Engineer: The target is a protein-tyrosine phosphatase from Ochrophyta. The site spans a strand, nearby loops and helices, and the binder is a 118-residue nanobody.

Target sequence: MVTCNDEDTSNRVDYDEEGRKLLARVHLLDNDDNDDKGSSQDDDAAMSAFRRAHAYSNPIYRDPTTGGTVHVGNHMAAESLGKLNDMTPAPCRRIVYCLDRQNGKPFQDNPEFTYHDFNIGWWRQTLGHDRYDPIKVLEFFQPFFDFLDAELKEGRAILIHCLAGAHRAGTAGIASLMYLTGMSAEEATKAAKSLRPIINPISDFPKLLQTLEAGLKLKQEQEQAQGAGAGLA

Starting nanobody: EVQLQESGGGLVQAGGSLRLSCAASGSIAGAARMGWYRQAPGKQREVVAVIYRNGITKYVDSVKGRFTISRDNAKNTVYLQMNSLKPEDTAVYYCNVQSFLLGDVQEWGKGTLVTVSS

How do they meet?

Analyst: All structures and outcomes here are computed rather than measured, so real binding may differ. Numbering is sequential along each chain, not an antibody scheme. The binder's Arg33, Val47 and Val50 gather around target Pro64. In CDR2, Arg53 and Lys58 form salt bridges with target Glu187 and Asp63. In CDR3, Leu101 and Leu102 cover a largely hydrophobic target patch including Ile60, Leu177, Met183 and Leu195.

Engineer: What does Ala29Ser + Arg33Phe + Leu102Gly do for the binder?

Analyst: It ranks higher and becomes the best design so far. In CDR1, Phe33 replaces arginine against target Pro64, and aromatic rings generally suit proline. Position 29 makes no lasting contact either way. Gly102 gives up leucine's packing but gains a backbone hydrogen bond with target Arg62, while binder Phe100 reaches target Met183. The ring or the backbone pairing could explain the gain, but neither is isolated.

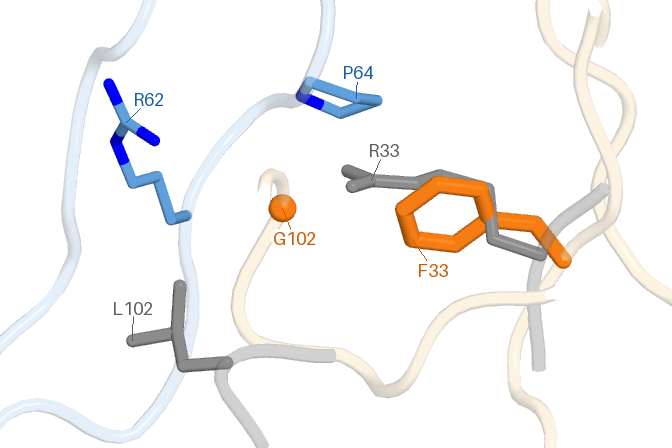
Leu102Gly and Arg33Phe near target Arg62 and Pro64, with old side chains gray, new ones orange and target residues blue. These views use one predicted model apiece and draw its polar contacts as dashes; some don't hold up in repeat predictions, and the text doesn't count them.

Engineer: Building on that, what about Lys58Asn + Gln98Phe?

Analyst: The calculation strongly disfavors it. Asparagine removes the charge that pairs with target Asp63, and phenylalanine adds bulk at a CDR3 position that only grazes target Pro64. No reliable pose emerges, so the new contacts are unknown.

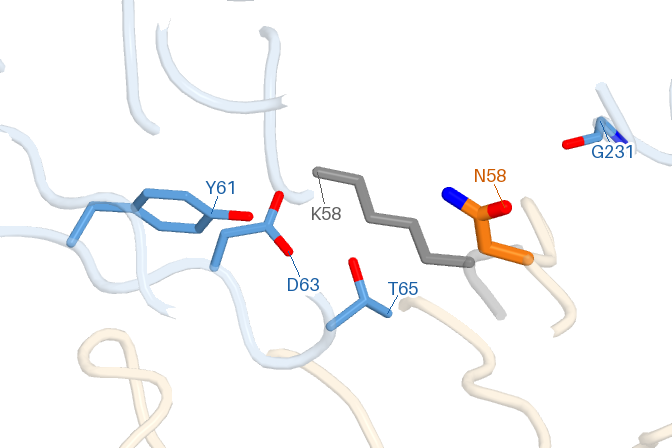
Lys58Asn, shown with target Tyr61, Asp63 and Thr65.

Engineer: And Asn54Arg + Lys58Asn + Gln98Leu?

Analyst: That candidate ranks far lower. In CDR2, Arg54 stays against target Gly182 and adds a salt bridge to Glu187. However, Asn58 loses the bridge to target Asp63, and Gly102 loses its backbone pairing with target Arg62. Leu98, like glutamine, merely brushes target Pro64. The losses may outweigh the new bridge.

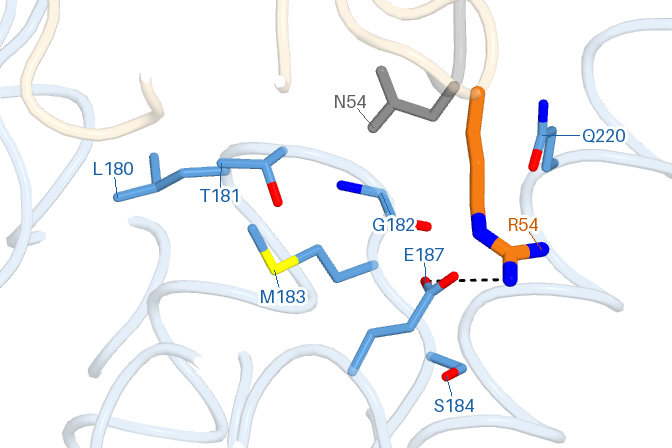
Asn54Arg beside target Gly182, Glu187 and Gln220.

Engineer: How does Ala32Asp + Asn54Arg fare?

Analyst: It is superior by the score, and both swaps carry forward. Arg54 trades asparagine's hydrogen bond to target Gln220 for a salt bridge with Glu187, and lies along Gly182 and Met183. Asp32 in CDR1 loses alanine's faint contact with target Met183. Charge pairing is a plausible reason for the gain, though the binder also gives up the Lys58 salt bridge, the Gly102 backbone pairing and the hydrogen bond from Tyr52 to target Tyr61.

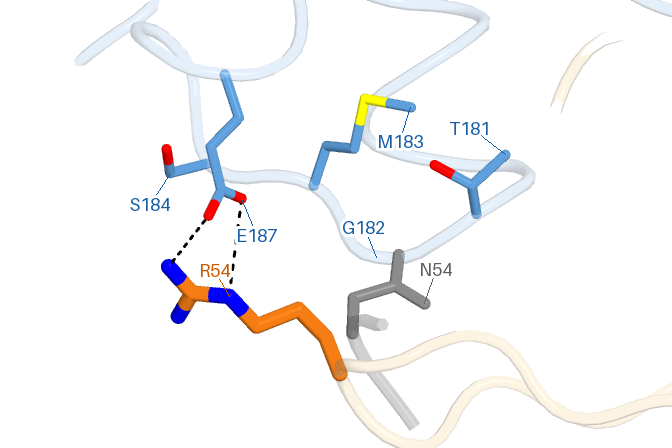
Asn54Arg with target Gly182, Met183 and Glu187.

Engineer: What happens with Phe33Asp + Arg53Lys + Ile56Arg?

Analyst: It is expected to be a much weaker binder. Asp33 loses the ring's contact with target Pro64, and Lys53, although still positive, no longer pairs with target Glu187. In CDR2, Ile56 rests on target Thr181 and Gly182, whereas Arg56 hydrogen bonds to the backbone of Tyr179 and Leu180. Those bonds, and restored ones from binder Tyr52 and Lys58, apparently cannot compensate.

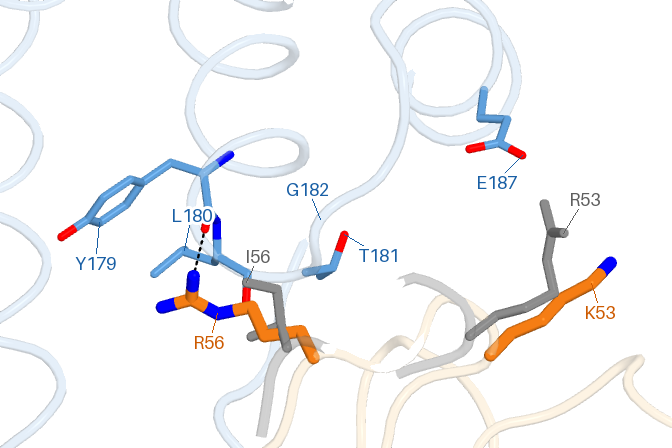
Ile56Arg and Arg53Lys near target Tyr179, Leu180 and Glu187.

Engineer: What about Tyr52Asn + Phe100Gln + Leu101Phe?

Analyst: This one is inferior by the score. The pose shifts, with Asn52 bonding to the backbone of target Leu180 and Phe101 spreading onto target Pro59 and Arg62. Gln100 pairs its backbone with target Arg62 but lacks phenylalanine's contacts with Met183, Ala191 and Leu195. Reduced hydrophobic cover may be the cost, along with the binder's lost Arg54 salt bridge and Ile56 packing.

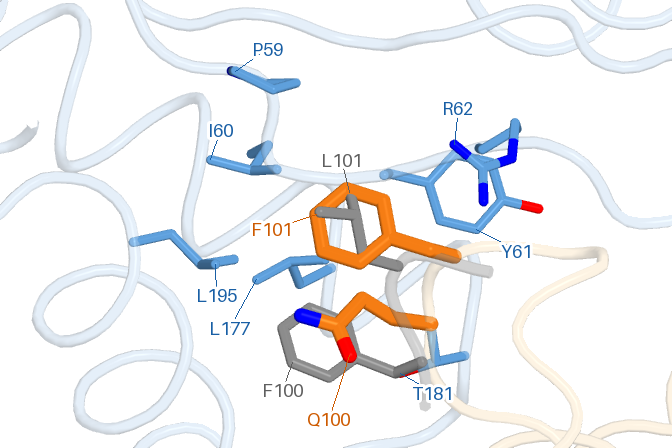
Phe100Gln and Leu101Phe among target Tyr61, Arg62, Leu177 and Leu195.

Engineer: How does Ile56Arg + Ser99Asn compare?

Analyst: It ranks far below the best design so far. Arg56 exchanges isoleucine's contacts with target Thr181 and Gly182 for Leu180 and a bond to the Tyr179 backbone. Position 99 in CDR3 has no stable contact before or after. Since binder Tyr52 and Lys58 regain their polar partners, the contacts don't explain so large a drop.

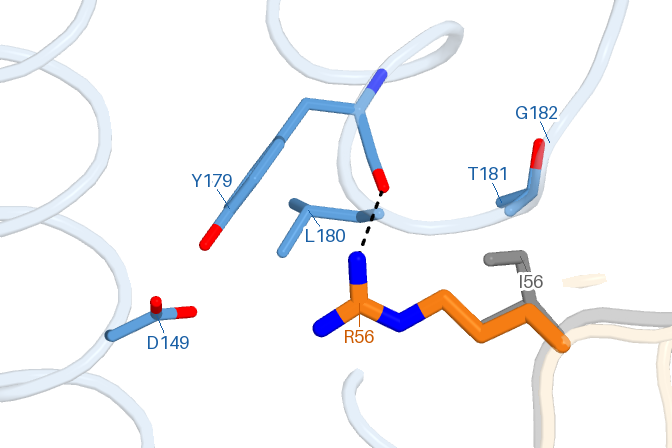
Ile56Arg with target Asp149, Tyr179, Leu180 and Thr181.

Engineer: And Phe33Trp + Val50Ala + Leu101Phe?

Analyst: The combination is predicted to be strongly deleterious. The larger Trp33 and smaller Ala50 both still meet target Pro64, while Phe101 exchanges target Tyr61 for Pro59. The fit may be poorer, but these modest contact changes single out no cause.

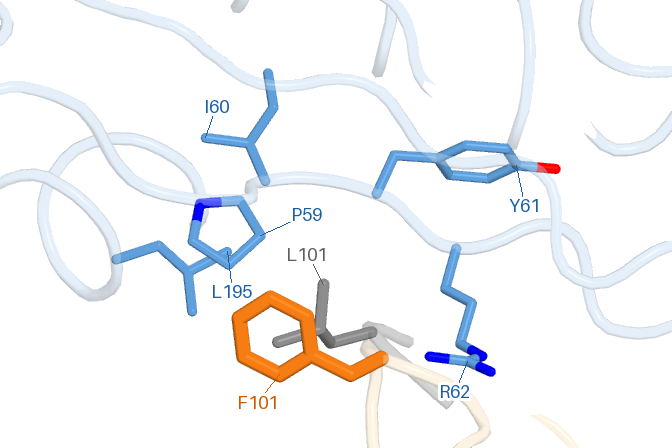
Leu101Phe beside target Pro59, Ile60, Tyr61 and Leu195.

Engineer: What comes of Ile56Phe + Thr57Ile?

Analyst: It is far inferior by the score. Phe56 keeps isoleucine's contacts and adds target Leu180, while its CDR2 neighbor at 57 remains without a steady partner. Binder Lys58 regains target Asp63, but Arg54 comes off target Gly182. The ring may disturb the loop's seating, though the contacts give no clear explanation.

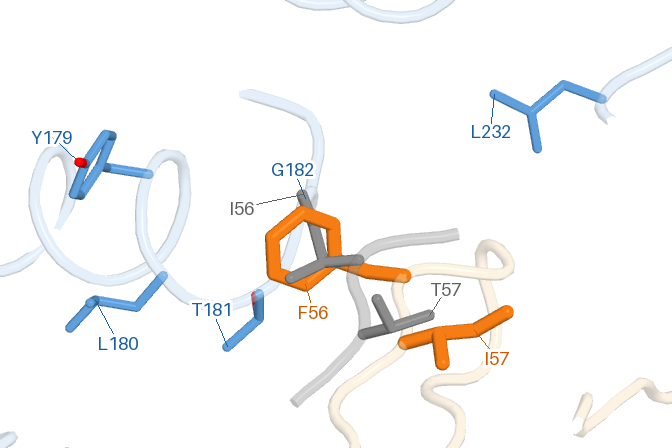
Ile56Phe and Thr57Ile with target Leu180, Thr181 and Gly182.

Engineer: What about Tyr52Asn + Leu101Phe?

Analyst: A much weaker binder is expected. The swaps replace Tyr52 on target Thr181 and Leu101 on target Ile60, Tyr61 and Leu195, and the new placement is too uncertain to interpret. The same pair loses less when Phe100Gln accompanies it, so glutamine at 100 is not harmful in every setting.

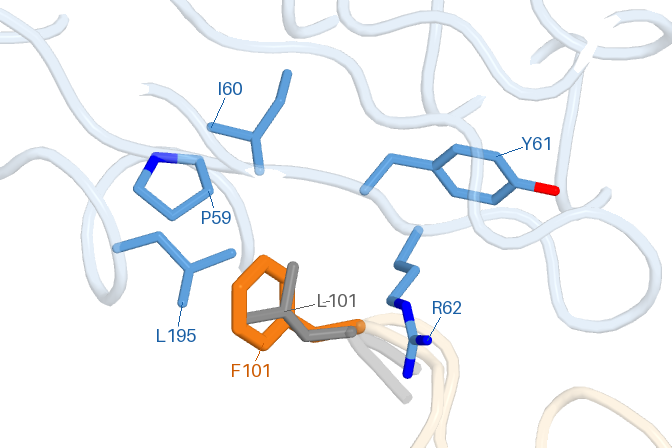
Leu101Phe, shown with target Ile60, Tyr61 and Leu195.

Engineer: Where does Arg54Tyr + Ile56Thr + Thr57Trp land?

Analyst: It ranks much lower. Tyr54 touches target Glu187 but cannot form arginine's salt bridge. The smaller Thr56 keeps target Thr181 and loses Gly182, Trp57 finds no lasting contact, and the binder shifts. Lost charge pairing and thinner packing could both contribute.

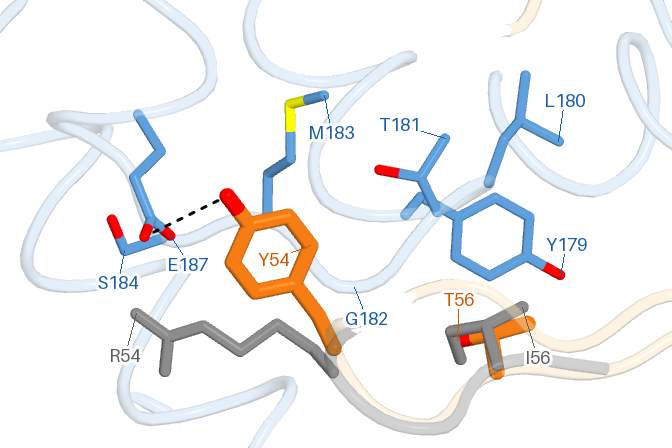
Arg54Tyr and Ile56Thr near target Thr181, Gly182 and Glu187.

Engineer: And Val50Gly + Tyr52Phe + Lys58Val?

Analyst: That is heavily disfavored by the calculation, with no dependable pose. Glycine removes a side chain that rests on target Pro64, and phenylalanine drops the hydroxyl of a tyrosine lying on target Thr181. Valine replaces a lysine that only skims the target in this design. Any of these could matter.

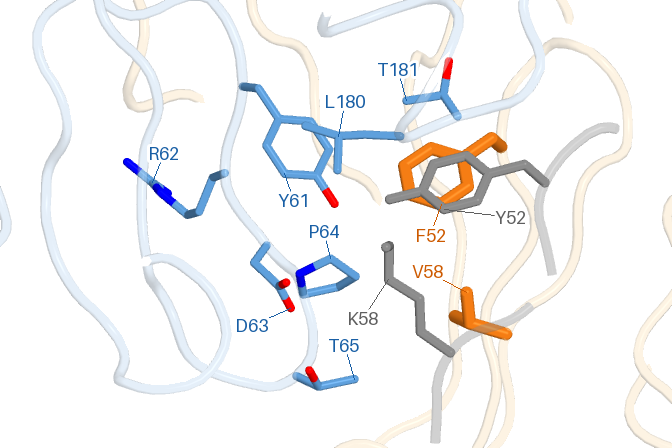
Tyr52Phe and Lys58Val with target Tyr61, Asp63, Pro64 and Thr181.

Engineer: What does Tyr52Asn + Ile56Arg do?

Analyst: It is predicted to be beneficial and becomes the best design so far. Asn52 keeps the contact with target Thr181 and adds a hydrogen bond to the Leu180 backbone. Arg56 leaves target Thr181 and Gly182 to form a salt bridge with Asp149, also bonding to and lying against Tyr179. The pose shifts, bringing binder Phe33 onto target Tyr61 and Thr181, while Arg54 loses its bridge to target Glu187.

Each swap appears earlier in losing candidates without the other. Perhaps shrinking residue 52 lets the binder settle where Arg56 can reach the acid.

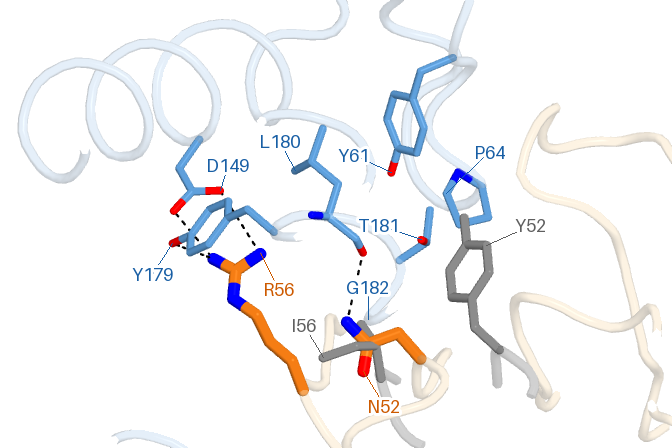
Ile56Arg and Tyr52Asn near target Asp149, Tyr179, Leu180 and Thr181.

Engineer: From there, how does Lys58Asn + Gln98Leu fare?

Analyst: By the score, it is far inferior. In the best design so far, Lys58 again pairs with target Asp63, whereas the shorter, neutral Asn58 only grazes Thr65. Leu98 now rests on target Pro64, but binder Phe100 rearranges, losing target Ile60, Leu177 and its backbone pairing with Arg62. The added packing seems too little to cover those losses.

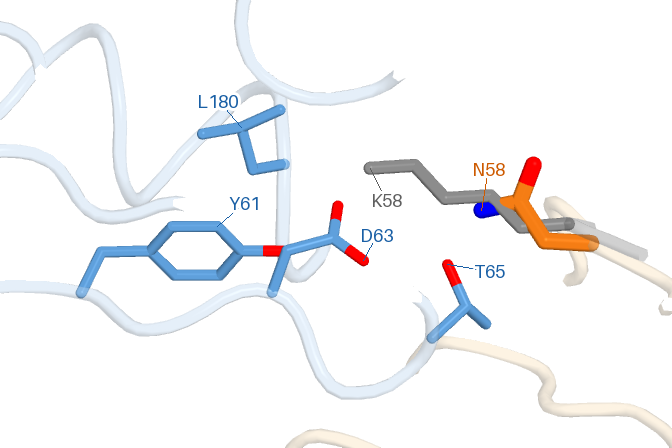
Lys58Asn beside target Asp63, Thr65 and Leu180.

Engineer: What about Lys58Asn + Gln98Leu + Phe100Pro?

Analyst: It ranks far lower too. The bridge to target Asp63 disappears, and Leu98 hardly reaches target Pro64. Pro100 keeps the backbone bond with target Arg62 and contact with Met183, but leaves Ile60, Leu177, Ala191 and Leu195. Proline is probably too small to span that patch.

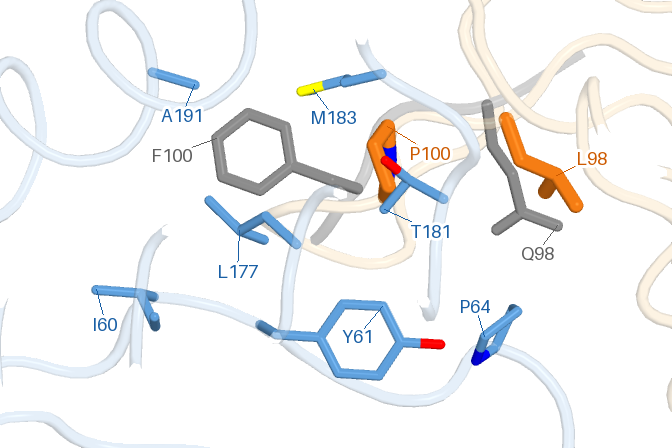
Phe100Pro and Gln98Leu among target Ile60, Pro64, Leu177 and Met183.

Engineer: And Ala31Phe + Lys58Asn + Asp104Pro?

Analyst: The calculation disfavors it. Position 31 in CDR1 and position 104 in CDR3 have no steady contacts in either form. Asn58 again gives up target Asp63, and the hydrogen bonds from Arg56 to target Tyr179 and from Gly102 to target Arg62 vanish. Proline may reshape CDR3, though its effect is not separated from the others.

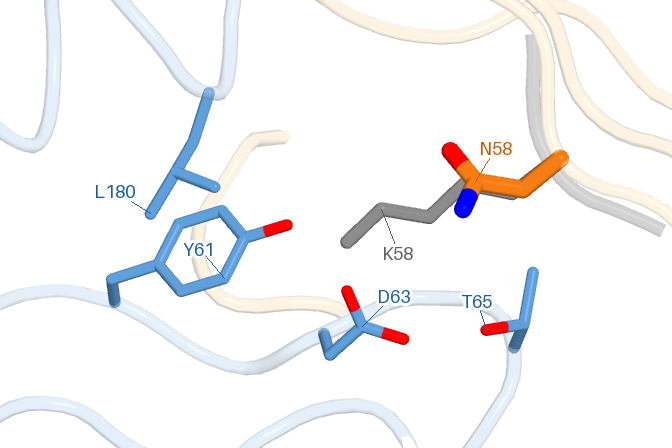
Lys58Asn with target Tyr61, Asp63 and Thr65.

Engineer: Which design is best overall?

Analyst: The one carrying Ala29Ser + Ala32Asp + Arg33Phe + Tyr52Asn + Asn54Arg + Ile56Arg + Leu102Gly. It ranks far higher than the start, and its interface is predicted with confidence.

Final sequence: EVQLQESGGGLVQAGGSLRLSCAASGSISGADFMGWYRQAPGKQREVVAVINRRGRTKYVDSVKGRFTISRDNAKNTVYLQMNSLKPEDTAVYYCNVQSFLGGDVQEWGKGTLVTVSS

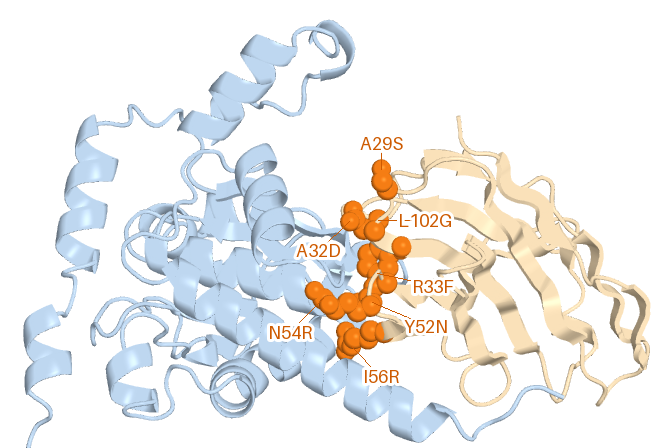
The whole final complex, with the target pale blue, the binder pale orange and side chains that differ from the start as orange spheres.

Engineer: What does this target want from a binder?

Analyst: The predictions favor hydrophobic packing combined with charge and backbone pairing. Binder Phe33 and Val50 meet target Pro64. Phe100 spans target Ile60, Leu177, Met183, Ala191 and Leu195, with Leu101 alongside, and the backbones of Phe100 and Gly102 pair with target Arg62.

In CDR2, they favor long positive side chains facing the target's acids: Arg53 at Glu187, Arg56 at Asp149 and Lys58 at Asp63. Arg56 is favored only in company with the small, polar Asn52, and Arg54 ends up bonding to the backbone of target Gly182.

They disfavor candidates that remove the charge at binder position 58, put phenylalanine at 101, or add bulk at 57, where it finds no partner. Those swaps always come with others, so they are patterns to avoid rather than proven individual effects.